Student: The target is RsfS, a ribosomal silencing factor from Bacillota. Its site spans strands, loops and a helical stretch, mixing hydrophobic and charged residues.

Target: METKELTQKICEILDFKKAEDITVMDVAELTVIAENFVVATGLNTQHVNSLAENLEDELAKIGVEPIRTEGMREGRWAVLDYGSVIVHIFNDETRLLYSLDKLWGRADNVTKFGRE

Starting minibinder: MSEEEVERMINALKIMIKEVDGELFAELLKAQAELLAKMNPEYKEELEELIKELEKKIEEFKKNQ

The two are predicted to dock like this:
């Protein structure tokens, strides 16, 4: 599955599961570790864990598996590595602390899913 | 980026490095430190120390897993 199609599917799943502030960053020119980051916020620790688990389960239904995952049970920062796309699911506090949007985001590489 | 924002991001890295418990997290923090150093040469020496610490942690995680 191409990066753009995979990214769109990930955002759709996260949105259906009520993740907040879903943000896509094209990082292909900034780092070698991925082409896109998808960043989302869960309402609380249980929601973060549920988002991560549901994302993995829904993608598995179409034959898409992560290379590796970390933080899937801690409810602060879950990371799912799908190769060309890395998904970051935070609670509010950890998202603010790490400030991914400010470092990786530029004027022309950020897309907010579900907003203008 | 403002100097205050860069310093806040460096401080956040230091906090997250203390809590990092996996290879993927360590690689992501390293990528962040590398980009921040590239964009802010005046902080390069401090950030390279953090990168070195993360490289050591990554090697430790590879040996244990």

Tutor: All structures and binding outcomes here are computed, not measured. Each trial builds on the best design so far.

Student: What comes of arginine in place of Gly22, phenylalanine in place of Leu24 and serine in place of Glu48?

Tutor: Predicted affinity falls. Phe24 trades target Thr69 for Ile86, Arg22 rests against target Glu70, and position 48 stays off the interface. These contacts don't explain the decline.

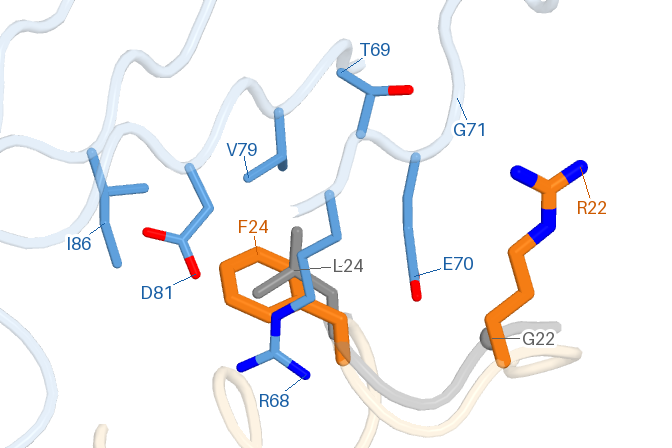
Phenylalanine at 24 and arginine at 22 near target Glu70 and Ile86, with old side chains gray, new ones orange and target residues blue. Each close-up shows one of several predicted models, with close polar atoms joined by dashes; the text goes by what most predictions agree on, which may be fewer bonds.

Student: And tryptophan in place of Glu5, serine in place of Gly22 and methionine in place of Phe25?

Tutor: The modelled interface deteriorates sharply. Ser22 hydrogen-bonds to target Glu70, but the backbone bonds from binder positions 23 to 25 to that glutamate vanish, perhaps unseating the second helix. Trp5 also forfeits the salt bridge to target Lys102.

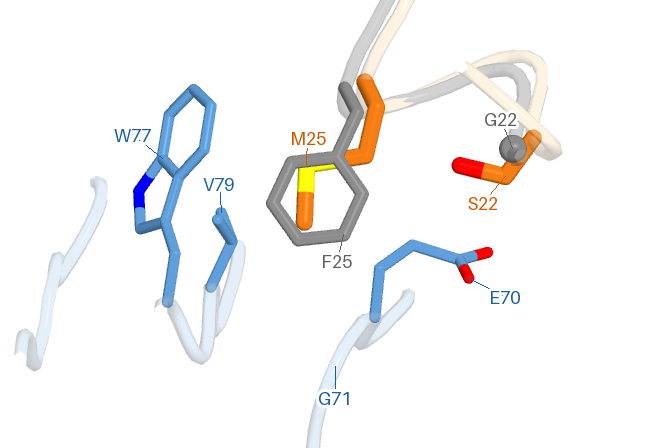
Methionine at 25 and serine at 22, beside target Glu70 and Trp77.

Student: What about arginine in place of Leu24 and valine in place of Leu28?

Tutor: This is expected to be a weaker binder. Arg24 pairs with target Asp81, but both positions let go of target Val79, and binder Glu27 loses its bridge to target Arg68. The new charge pair apparently cannot compensate.

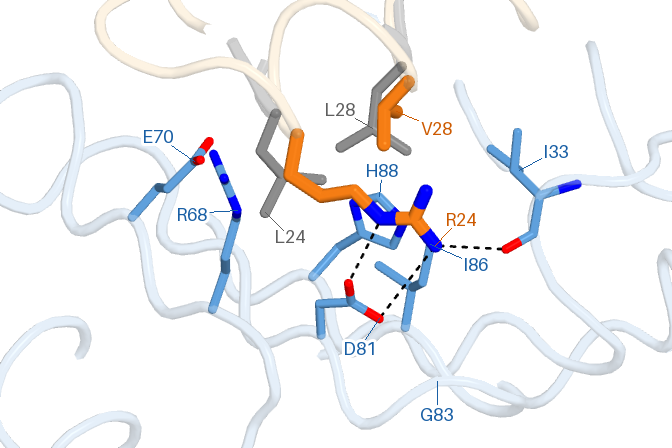
Arginine at 24 and valine at 28, with target Asp81 and His88.

Student: Serine in place of both Ala12 and Gln32?

Tutor: Predicted affinity rises, and both mutations stay. Ser12 hydrogen-bonds to the backbone of target Leu97. Where Gln32 leans on target Leu103 and Trp104, Ser32 bonds to Tyr98 and Trp104. A small hydroxyl may suit these aromatics' polar groups.

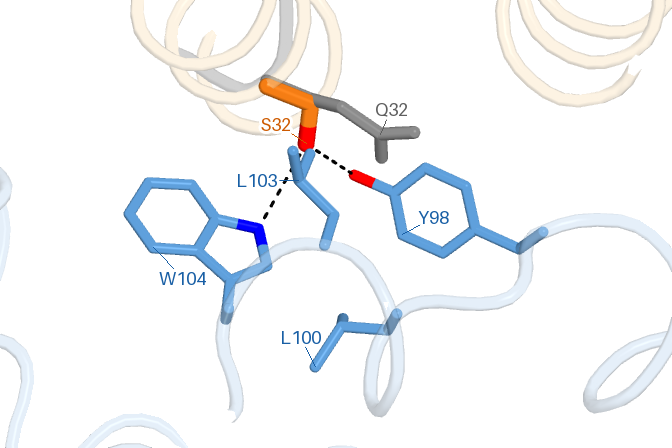
Serine at 32 among target Tyr98, Leu103 and Trp104.

Student: How about glutamate in place of Arg8, threonine in place of Leu28 and valine in place of Ser32?

Tutor: The design is far less likely to bind, by the model. Hydrogen bonds to target Leu97, Tyr98, Ser99 and Trp104 disappear, and Thr28 loses leucine's contact with target Val79 and His88. Any of these losses could matter.

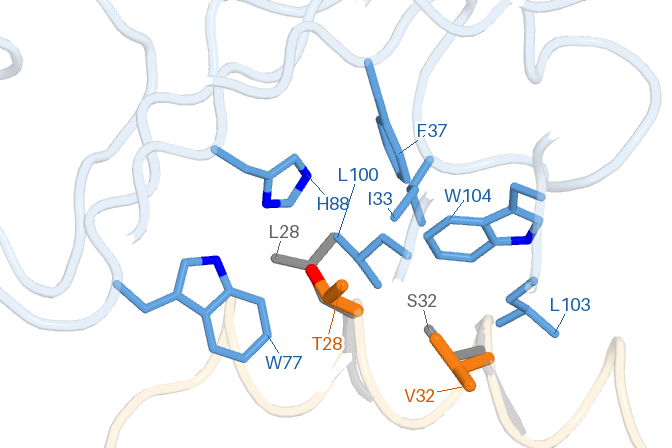
Threonine at 28 and valine at 32, near target Trp77 and Leu103.

Student: Glutamine in place of Phe25 and glutamate in place of Met39?

Tutor: The modelled interface improves, so both carry forward. Gln25 still touches target Glu70 and Trp77, and adds a bond to Trp77's backbone that a phenyl ring cannot make. Glu39 turns a glancing contact with target Arg106 into a salt bridge.

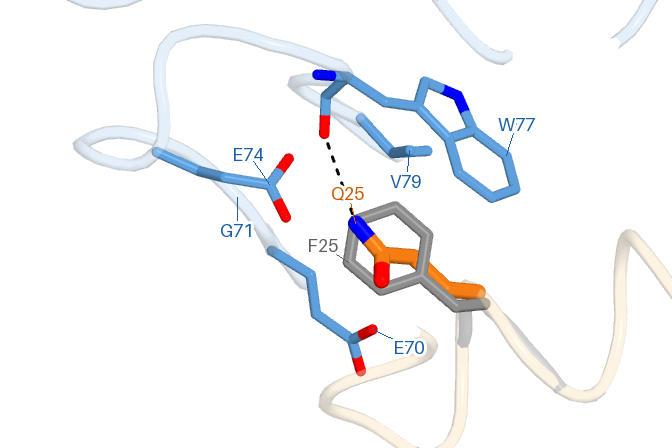
Glutamine at 25 beside target Glu70 and Trp77.

Student: What follows from valine in place of Ile15, isoleucine in place of Met16 and leucine in place of Ser32?

Tutor: Predicted affinity holds about level, and none is kept. Positions 15 and 16 withdraw from target Leu97, while Leu32 exchanges hydrogen bonds for packing against target Leu103 and Trp104. New contacts, including binder Glu19's bond to target Tyr98, may offset the losses.

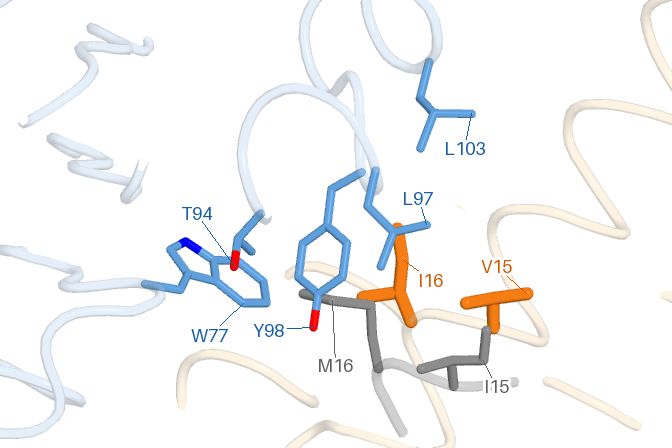
Isoleucine at 16 and valine at 15, with target Leu97 and Tyr98.

Student: Alanine in place of Ser12, arginine in place of Gly22 and lysine in place of Gln25?

Tutor: Expected binding hardly changes, so the best design so far stands. Arg22 and Lys25 form salt bridges with target Glu70 and Glu74, and lysine preserves the bond to Trp77's backbone. Ala12 loses the bond to target Leu97, perhaps helping cancel those gains.

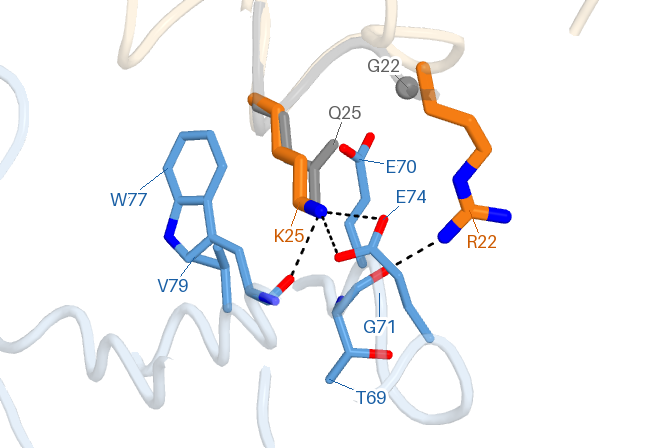
Lysine at 25 and arginine at 22, near target Glu70 and Glu74.

Student: And lysine in place of Asp21, threonine in place of Leu24 and valine in place of Leu28?

Tutor: Predicted affinity increases, and all three are adopted. Thr24 retains contact with target Val79 while hydrogen-bonding to Arg68 and Asp81, a plausible fit for this partly polar patch. Lys21 newly reaches target Glu74, and Val28 shifts from target Phe37, Val79 and Ile86 toward Ile33.

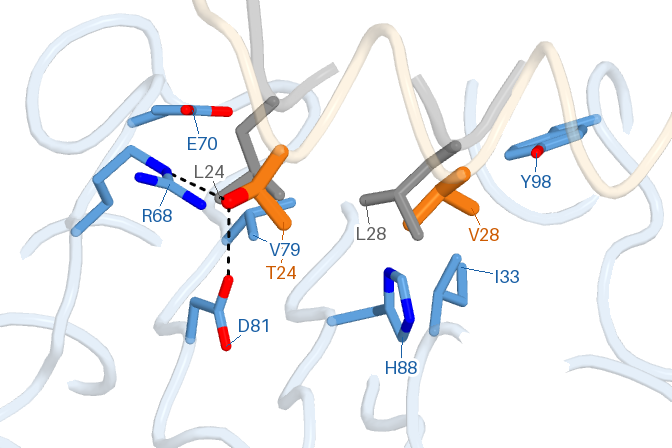
Valine at 28 and threonine at 24, with target Ile33, Arg68 and Asp81.

Student: Phenylalanine in place of both Met9 and Gln25, with glutamine in place of Glu19?

Tutor: A much weaker binder is expected. Phe25 gives up the bond to target Trp77's backbone, Gln19 loses the bridge to target Arg76, and Phe9 moves from target Ser99 to Tyr98. Binder Arg8 also releases target Ser99, so the cause may be shared.

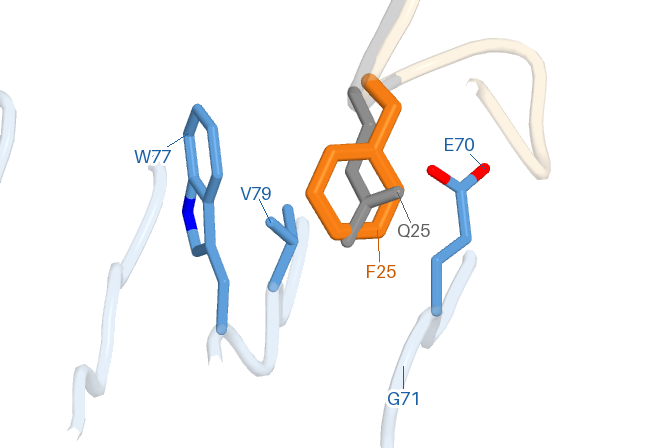
Phenylalanine at 25 beside target Trp77 and Val79.

Student: What about methionine in place of Leu29, alanine in place of Leu35 and isoleucine in place of Glu39?

Tutor: Predicted affinity decreases. Ala35 seems too short to cover target Leu103 and Trp104 as leucine does, uncharged Ile39 cannot pair with target Arg106, and Met29 loses target Tyr98.

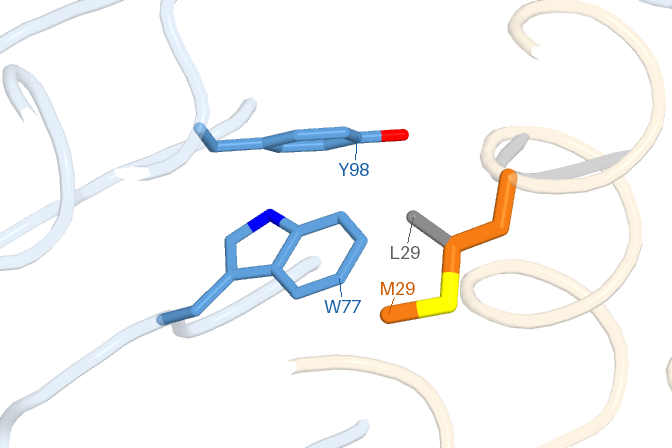
Methionine at 29 with target Trp77 and Tyr98.

Student: Glycine in place of Ser32 and tryptophan in place of Leu35?

Tutor: By the model, binding is less likely. Trp35 extends to target Leu30 and Arg106, but Gly32 loses the bonds to target Tyr98 and Trp104 and may loosen its helix. The binder's polar links to target Ser99 and Lys102 also go.

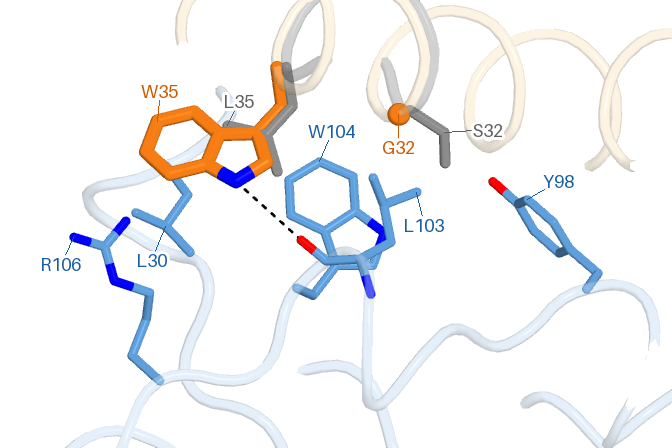
Tryptophan at 35 and glycine at 32, near target Leu103 and Trp104.

Student: Tyrosine in place of Glu5 and leucine in place of Val28?

Tutor: Predicted affinity falls steeply. Tyr5 touches target Lys102 without the former salt bridge. Leu28 regains its broad packing, yet binder Thr24 loses target Asp81 and Ile86, suggesting that the larger neighbour displaces it.

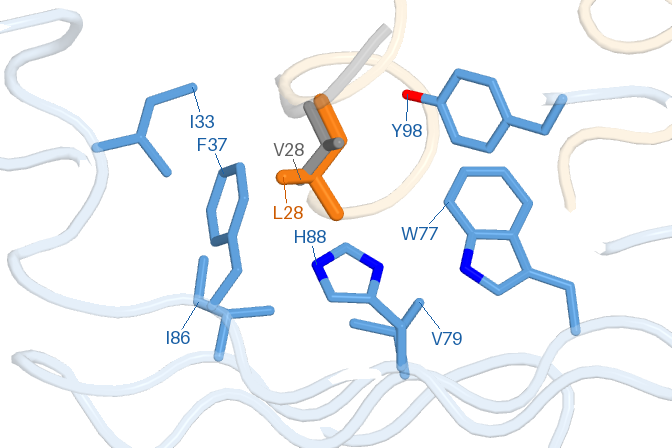
Leucine at 28 among target Phe37, Val79 and Ile86.

Student: Asparagine in place of Glu19 and alanine in place of Lys44?

Tutor: The modelled interface fares about the same, and neither is retained. Position 44 lies away from the target. Asn19 drops the salt bridge to target Arg76, which therefore seems dispensable.

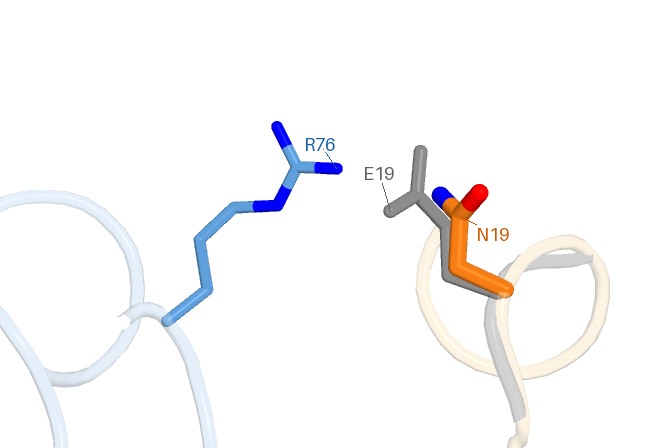
Asparagine at 19 with target Arg76.

Student: How about glutamine in place of Met9, tyrosine in place of Gln25 and isoleucine in place of Ser32?

Tutor: Predicted affinity decreases greatly. Tyr25 preserves glutamine's contacts and Gln9 bonds to target Lys102's backbone. However, Ile32 lacks serine's bonds to target Tyr98 and Trp104, and binder Glu5 and Arg8 lose their polar links, possibly the greater cost.

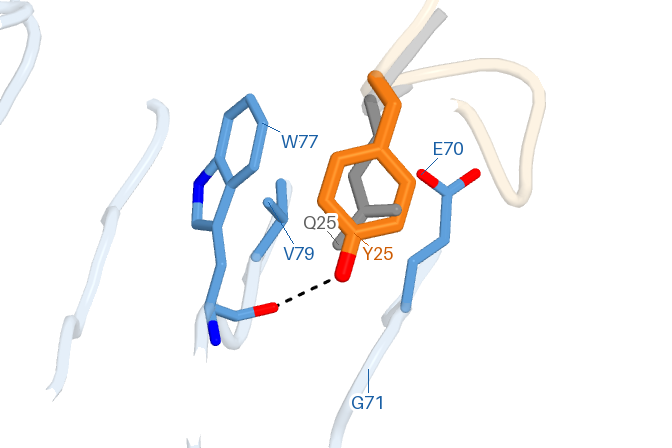
Tyrosine at 25 beside target Glu70 and Trp77.

Student: Asparagine in place of Thr24, tryptophan in place of Gln25 and phenylalanine in place of Ser32?

Tutor: The modelled interface deteriorates severely. These positions lose their hydrogen bonds to target Arg68, Asp81, Trp77, Tyr98 and Trp104. Both aromatics find packing partners, but that appears a poor substitute.

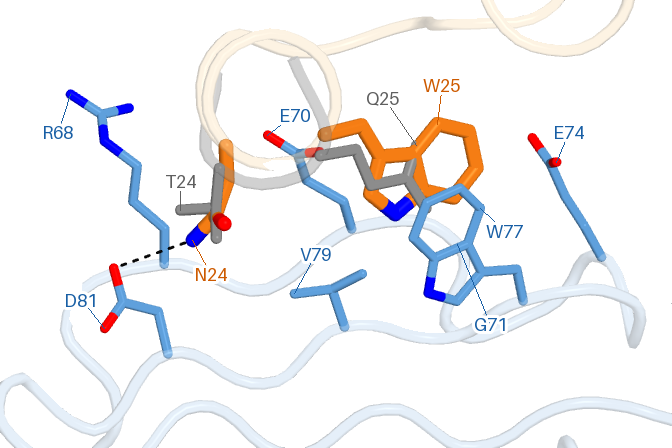
Asparagine at 24 and tryptophan at 25, near target Arg68, Trp77 and Asp81.

Student: Leucine in place of Met9, alanine in place of Leu29 and glutamine in place of Glu34?

Tutor: This is expected to be a stronger binder, and the mutations stay. Leu9 keeps target Leu103 but leaves Ser99, Ala29 releases target Trp77 and Tyr98, and position 34 remains out of contact. Binder Glu19 and Ser32 gain some packing, though the contacts offer no clear explanation.

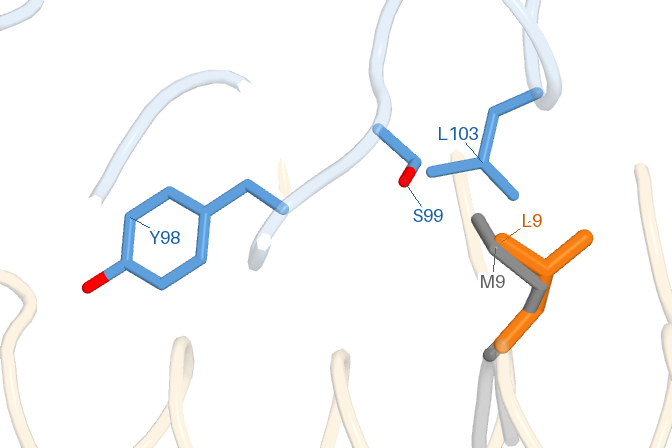
Leucine at 9 with target Ser99 and Leu103.

Student: Which design is best overall?

Tutor: That one, with predicted binding far better than at the start and a confidently modelled interface: MSEEEVERLINSLKIMIKEVKGETQAEVAKASAQLLAKENPEYKEELEELIKELEKKIEEFKKNQ

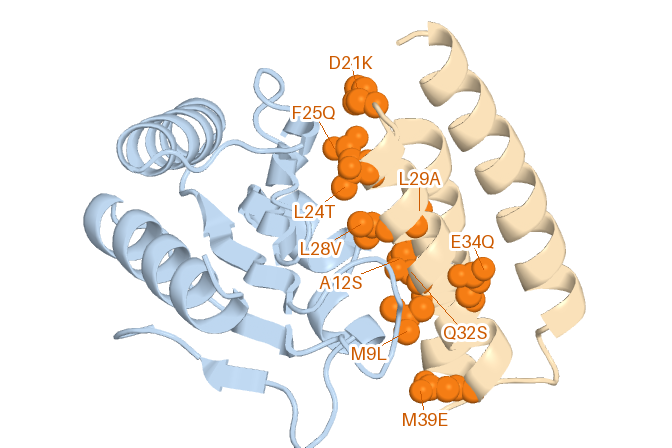
The final complex, target pale blue and binder pale orange, with side chains that differ from the start as orange spheres.

Student: So what does this target want from a binder?

Tutor: The predictions favor a helix anchored to target Glu70 by backbone bonds from positions 23 to 25, with compact polar side chains at key points. Threonine at 24 meets target Arg68 and Asp81, glutamine at 25 meets target Trp77's backbone, and serine at 32 meets target Trp104. Moderate hydrophobic residues supply the packing: valine at 28 against target Ile33 and His88, methionine at 16 against target Trp77 and Tyr98, and leucines at 9, 35 and 36 over target Leu103 and Trp104. At the edges, binder Glu5, Arg8 and Glu39 pair with target Lys102, Ser99 and Arg106.

Because the mutations come in groups, each preference is an inference. Still, the predictions argue against aromatics at 5 or 25, large residues at 24, and giving up hydrogen bonds or those edge salt bridges just to add bulk.